Student: The target is a protease inhibitor from Brassicaceae, possibly one domain of it: MSSECAGKNSWPELLGTNGDYAASVIERENSRVDAMVILDGTPVTGDFRCDRVRVRVNRNRIVVQVPTTG
The starting binder is a nanobody: QVQLQESGGGLVAAGGSLRLSCAASGNISNIIRMGWYRQAPGKERELVASILSDGRTYYADSVKGRFTISRDNAKNTVYLAMASLKPEDTAVYYCAAFKLRDDSYGPYYGRADIYWGQGTQVTVSS

Computed backbone of the complex, before any changes:
Amino acid sequence: MSSECAGKNSWPELLGTNGDYAASVIERENSRVDAMVILDGTPVTGDFRCDRVRVRVNRNRIVVQVPTTG
Amino acid sequence: QVQLQESGGGLVAAGGSLRLSCAASGNISNIIRMGWYRQAPGKERELVASILSDGRTYYADSVKGRFTISRDNAKNTVYLAMASLKPEDTAVYYCAAFKLRDDSYGPYYGRADIYWGQGTQVTVSS
């Protein structure tokens, strides 16, 4: 992925946490990103963005994918 | 394809201690996180504590200072040491393992499957 993304770009430590909590931590730790909670299985675009983190959760709002910029 | 065996639950008086164990077996490659969740009747399942493969830990605010998660890599086992137990800690405690999918890349990068144990009851009497 592009080396242009400034700041923290991956949050493996948030896997398994509540998605809303994870989104707030992400935005606190990198003020340049918008973290959005989405349900696992939601179709997403194939483009890449440094200012976006998709926080993918299951029905219990448990984060099921390591949040990363993209 | 990952089996989780929990043990160590039971009945304990308030202020007491318990130690839960969760042994992972089967296809345990690419487990990047193991942790403990709990669910009291009528409540949502909540994360209690977790440990990453690199050793970093997380604790819910409600258990910080009282619970400790640890791992024995040789046995593929995680432990939850619970001290200063309160009646509000009463719940079924579930072990979970997050296994990274072999084909995670692109939009699926870092995607994990969750494996759950059957749960072990912890009851804290007042």
Where do they meet?

Tutor: All structures and binding effects here are computed, not measured. Numbering runs sequentially along each chain, not by an antibody scheme. The site spans the target's helical Pro12, Glu13 and Tyr21, and loop residues including Leu15 to Thr17, Asp40 and Ile62 to Gln65. The binder's CDR1 meets Leu15, CDR2 faces the helices, and CDR3 runs along Val64 to Val66, with framework residues alongside. Each design is compared with the reference, the best so far.

Student: Would you keep Leu52Gln/Arg111Tyr/Ile114Phe or drop it?

Tutor: Drop it; predicted binding suffers. The binder's Leu52 lies against target Glu13, Arg111 forms a salt bridge with Asp40, and Ile114 grazes Ile62. The variant has no reliable pose, and the three mutations cannot be separated.

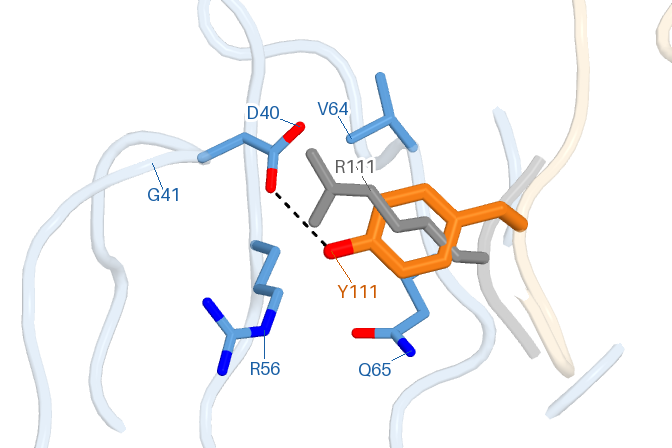
Arg111Tyr near target Asp40 and Gln65, with the old side chain gray, the new orange and target residues blue. Here and below, any dashes link polar atoms that lie close in one sampled model; the discussion ignores those that don't recur across predictions.

Student: Will Arg111Gln/Ala112Leu let the binder engage the target more strongly?

Tutor: No, far less strongly in the prediction, with no dependable pose. Glutamine gives up the charge pairing with Asp40. Ala112 sits against target Leu15 and bonds backbone to backbone with Val64, so leucine may crowd that spot.

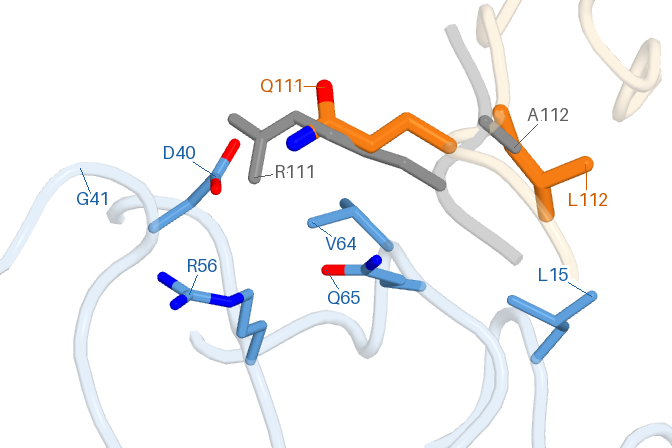
Arg111Gln/Ala112Leu near target Leu15, Asp40 and Val64.

Student: Might Gly110Ser be expected to bind more poorly?

Tutor: Yes, poorer binding is expected. This CDR3 glycine makes a backbone hydrogen bond with target Val66. Serine could make it too, and without a trustworthy pose the loss is unexplained.

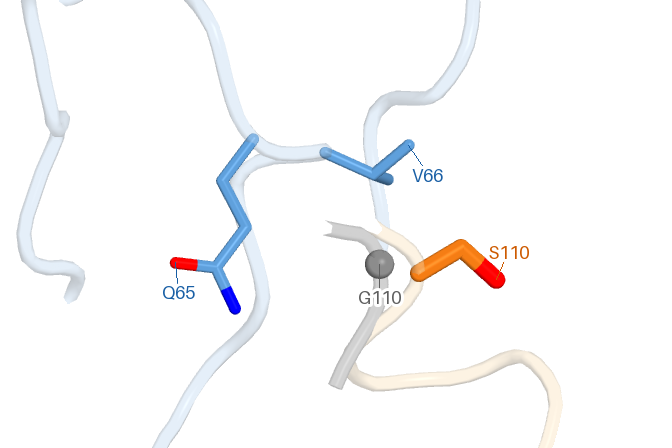
Gly110Ser beside target Gln65 and Val66.

Student: In what direction, if any, would Leu52Lys/Tyr109His/Gly110Val move binding?

Tutor: Downward, by prediction. The mutations affect CDR2's packing on Glu13 and two CDR3 residues whose backbones bond to Gln65 and Val66. The resulting pose is too uncertain to interpret.

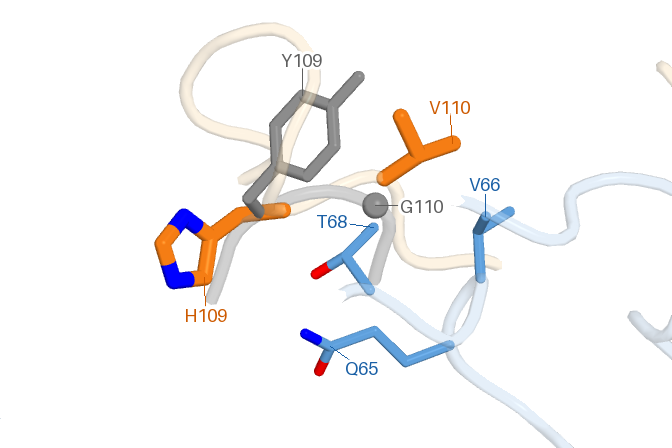
Tyr109His/Gly110Val near target Gln65, Val66 and Thr68.

Student: Would you keep Tyr109His/Gly110Val on its own?

Tutor: Either way; predicted binding hardly shifts, so the reference stands. Val110 retains the bond to Val66 and adds packing there, while positions 107 and 109 lose their bonds to Gln65. Glycine is thus dispensable, and the previous loss points to Leu52Lys, at least in that combination.

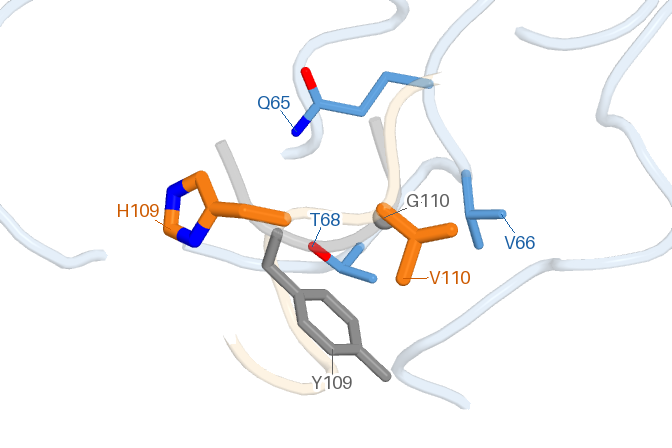
Tyr109His/Gly110Val beside target Gln65 and Val66.

Student: Will Phe98Met/Ile114Val make the binder engage more strongly?

Tutor: No, the model says less strongly, and its pose is unreliable. In CDR3, Phe98 covers target Leu15, Gly16 and Ile62, with Ile114 nearby. Trading a rigid ring for a flexible chain while shortening its neighbor may underfill this nonpolar patch.

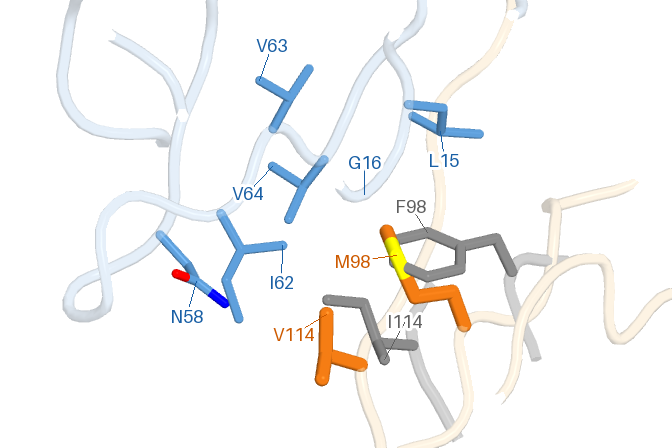
Phe98Met/Ile114Val near target Leu15, Gly16 and Ile62.

Student: Might Leu52Arg/Arg56Phe bind more poorly?

Tutor: No; predicted binding is similar, and the reference stays. CDR2 loses its packing and salt bridge with target Glu13, which both new residues only brush. The binder's Arg33 gains a hydrogen bond to Glu13's backbone, perhaps compensating, though it loses contact with Gly16.

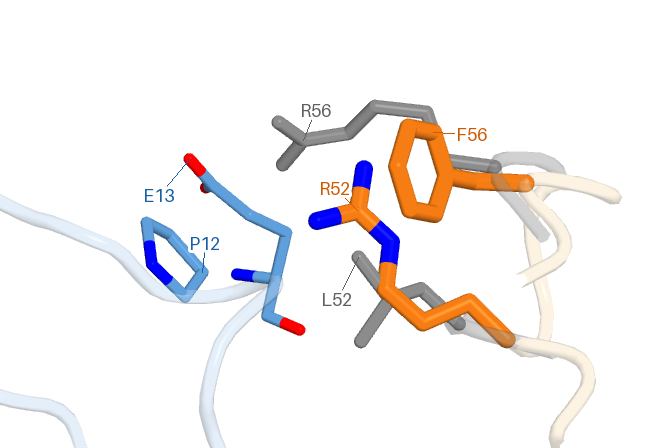
Leu52Arg/Arg56Phe beside target Pro12 and Glu13.

Student: Which way, if any, would Pro107Phe move binding?

Tutor: Upward in the prediction, making it the new reference. This CDR3 position keeps its backbone bond to Gln65, and the ring now reaches target Val44. Burying more nonpolar surface is a plausible reason.

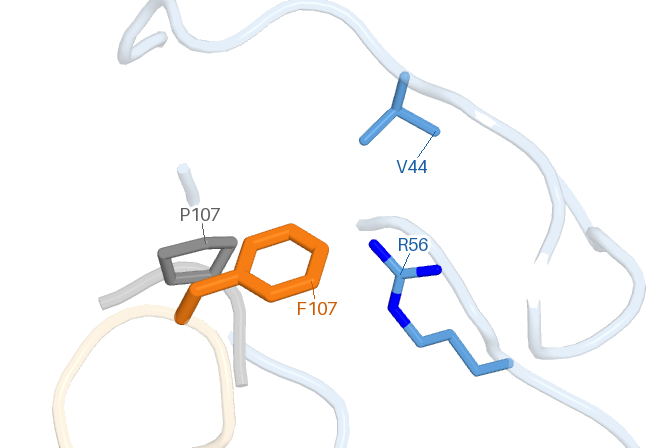
Pro107Phe near target Val44 and Arg56.

Student: Keep or drop Phe107Ile/Tyr109Trp?

Tutor: Either way; computed binding is about level, so the Phe107 design remains the reference. Both backbones still bond to Gln65, but isoleucine misses Val44. That contact may be modest in value, unless tryptophan offsets its loss.

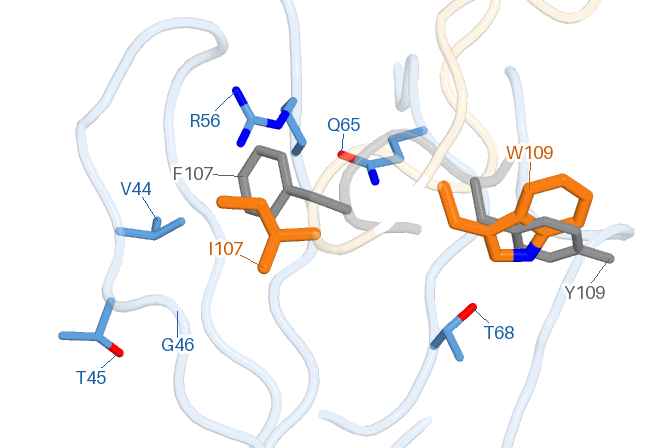
Phe107Ile/Tyr109Trp near target Val44 and Gln65.

Student: Will Phe98Tyr/Arg111His strengthen engagement?

Tutor: No, it is predicted to be far weaker, with no convincing pose. Tyrosine brings a hydroxyl to the nonpolar Leu15 and Ile62 patch, and histidine, shorter and mostly neutral, replaces Asp40's salt-bridge partner. Either could be responsible.

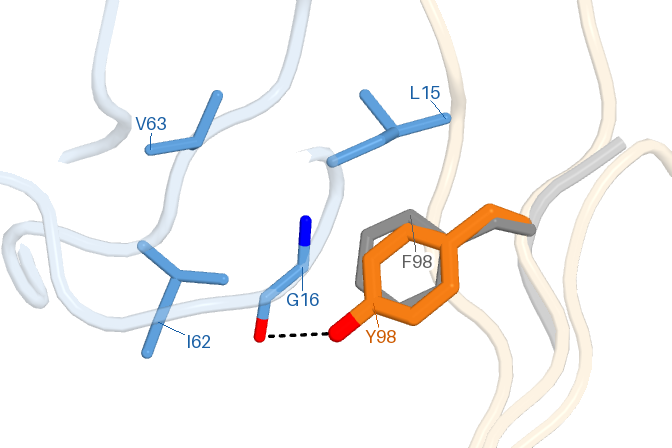
Phe98Tyr near target Leu15, Gly16 and Ile62.

Student: Might Arg56Tyr/Gly110His be expected to bind more poorly?

Tutor: Yes, much poorer binding is expected. The binder's Arg56 can no longer pair with Glu13, and a polar ring arrives beside target Val66. The pose is uncertain, but since an earlier design tolerates losing that salt bridge, histidine is a reasonable suspect.

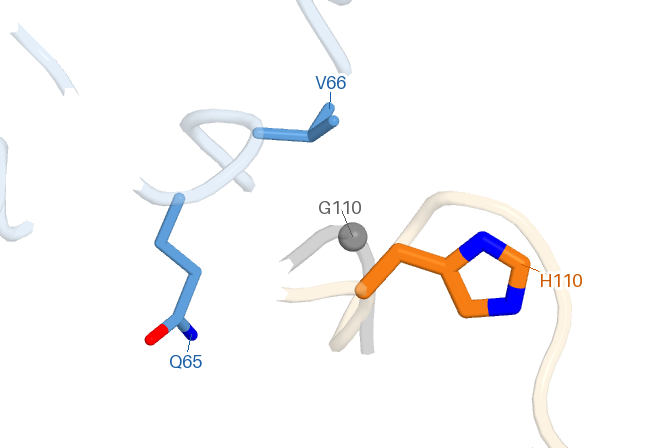
Gly110His beside target Gln65 and Val66.

Student: In what direction would Tyr58Trp/Arg111Ser move binding?

Tutor: Upward, as modelled, and it becomes the reference. In CDR2, Tyr58 has no stable contact by now, whereas the broader tryptophan rests on target Glu13, Thr17 and Tyr21. Ser111 hydrogen-bonds to Asp40, and the binder's Arg101 takes over the salt bridge. Binder Ile114 gains packing on Ile62, though the bond from position 110 to Val66 goes. Neither mutation can claim sole credit.

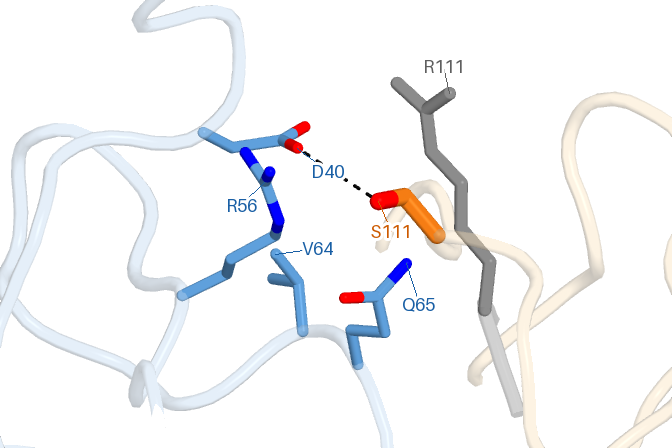
Arg111Ser near target Asp40, Arg56 and Gln65.

Student: Would you keep Arg33Leu/Phe107Tyr/Gly110Ile?

Tutor: Keep it; predicted binding improves greatly, giving a new reference. In CDR1, Leu33 loses arginine's hydrogen bond to the backbone of target Leu15 but still packs against that residue. Position 107 has no lasting contact before or after, and 110 only skims Val64 and Gln65. A nonpolar neighbor may suit Leu15 better than a charge, but the contacts don't explain so large a gain.

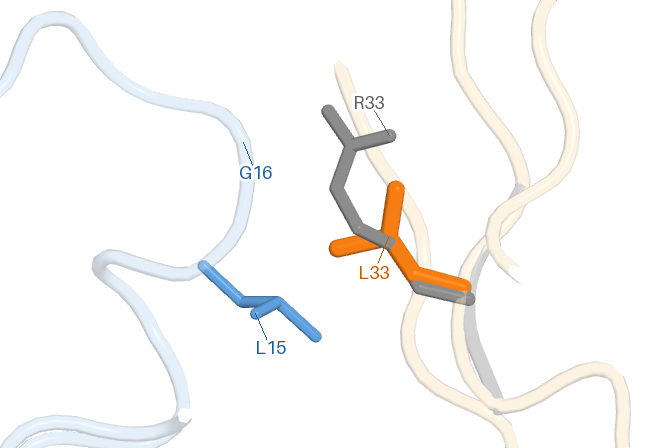
Arg33Leu beside target Leu15 and Gly16.

Student: Will Ile110Val/Ser111Leu let it engage more strongly?

Tutor: No, far less strongly by prediction, and no reliable pose emerges. Ser111 hydrogen-bonds to target Asp40 and Gln65, which leucine's side chain cannot do. Valine is tolerated at 110 in an earlier design, so leucine is the likelier cause.

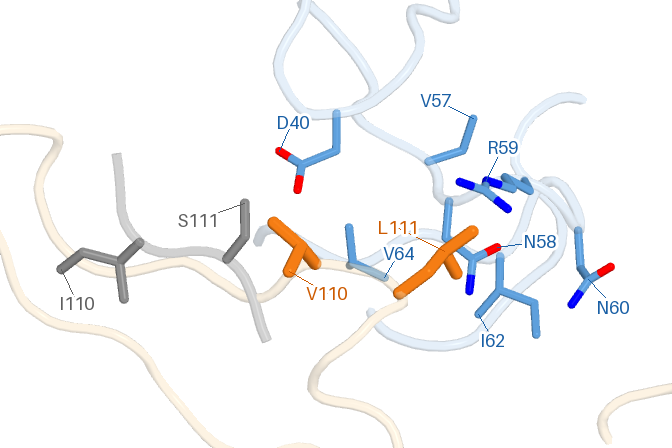
Ile110Val/Ser111Leu laid onto the reference pose, near target Asp40, Asn58 and Val64.

Student: Might Trp58Tyr/Ser111Arg bind more poorly?

Tutor: Yes, far poorer binding is expected. Yet Tyr58 still meets Thr17 and Tyr21, Arg111 bridges to Asp40, and Ile110 gains contacts with Val66. Perhaps the smaller ring covers less surface, or Arg111 is repelled by the target's own Arg56 nearby. Extra contacts need not mean a better design.

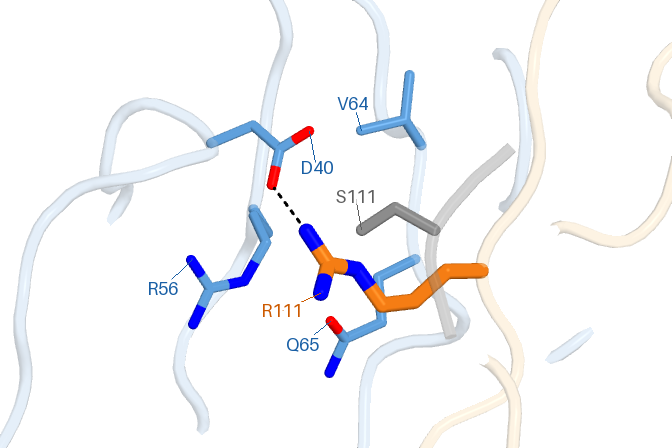
Ser111Arg near target Asp40, Arg56 and Gln65.

Student: Which way would Phe98Leu move binding?

Tutor: Sharply downward in the prediction. Leucine keeps the contact with target Leu15 but loses Gly16 and Ile62, and the binder's Ile114 slips off Val64. This single mutation suggests that phenylalanine's flat ring is needed to span the patch, consistent with the methionine and tyrosine designs.

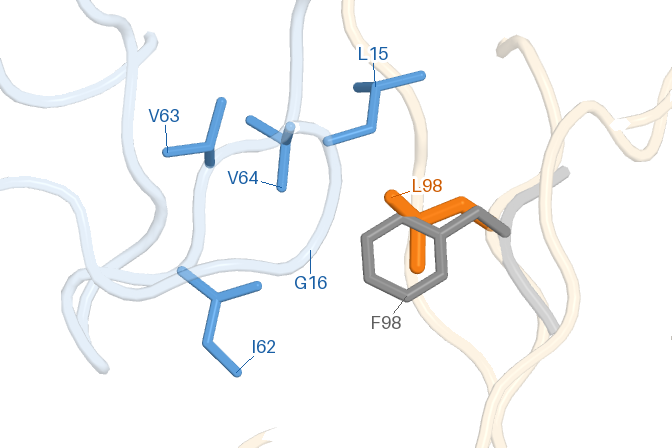
Phe98Leu near target Leu15, Gly16 and Ile62.

Student: Keep or drop Leu33Phe/Leu52Met/Tyr109Ala?

Tutor: Drop it; predicted binding suffers badly. Phe33 adds contact with Gly16, Met52 shifts from Pro12 to Leu15, and position 109 still only brushes Gln65. Ser111 loses its bond to Gln65. Crowding around target Leu15 is possible, but no mutation is isolated.

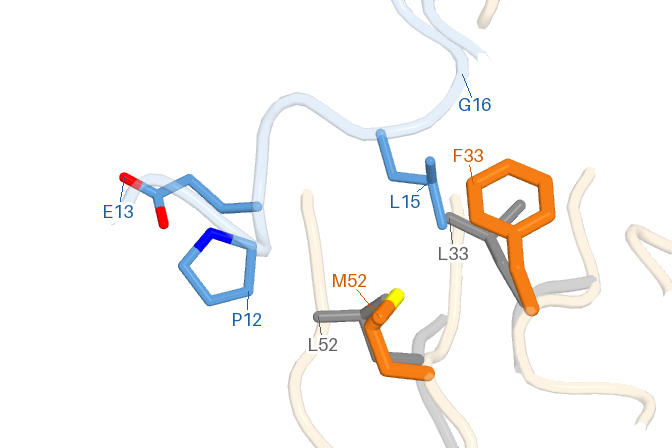
Leu33Phe/Leu52Met near target Pro12, Leu15 and Gly16.

Student: Will Arg56Phe let the binder engage more strongly?

Tutor: No, less strongly, as computed. The binder's Arg56 now lies against target Pro12, while phenylalanine packs on Glu13 instead, as does Trp58. A positive side chain may suit that acidic neighborhood even without a salt bridge, though the neutral result with Leu52Arg/Arg56Phe suggests context matters.

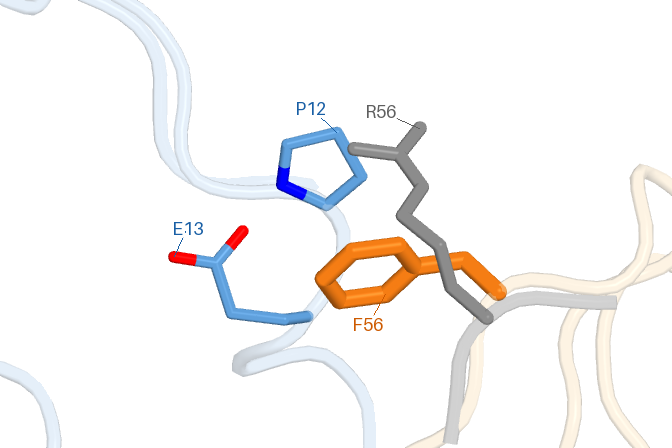
Arg56Phe beside target Pro12 and Glu13.

Student: Which design is best overall?

Tutor: The one carrying Arg33Leu/Tyr58Trp/Pro107Tyr/Gly110Ile/Arg111Ser. It is predicted to bind far better than the start, with a confidently modelled interface: QVQLQESGGGLVAAGGSLRLSCAASGNISNIILMGWYRQAPGKERELVASILSDGRTWYADSVKGRFTISRDNAKNTVYLAMASLKPEDTAVYYCAAFKLRDDSYGYYYISADIYWGQGTQVTVSS

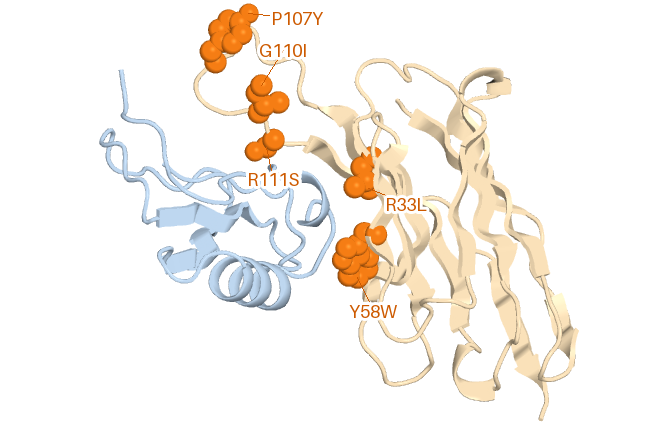
The final complex, with the target pale blue, the binder pale orange and side chains that differ from the start as orange spheres.

Student: So what does this target want from a binder?

Tutor: The predictions favor nonpolar cover for the target's Leu15, Gly16, Ile62 and Val64. Binder Phe98 is the best-supported piece, surrounded by Ile32, Leu33, Ile114 and framework Trp116. Framework Tyr37 and small Ala112 add hydrogen bonds to the target backbone.

Around the helices, they favor a broad aromatic, Trp58, over Thr17 and Tyr21, with Leu52 and Arg56 against Pro12. At Asp40 they favor small, polar Ser111, which also reaches Gln65, while Arg101 supplies the charge. Tyr107 and Ile110 belong to the best design but have no clear contact role.

They disfavor replacing Phe98, phenylalanine alone at 56 and serine at 110. With less certainty, because these come in combinations, avoid lysine at 52, bulky side chains at 111 or 112, and further crowding around the target's Leu15.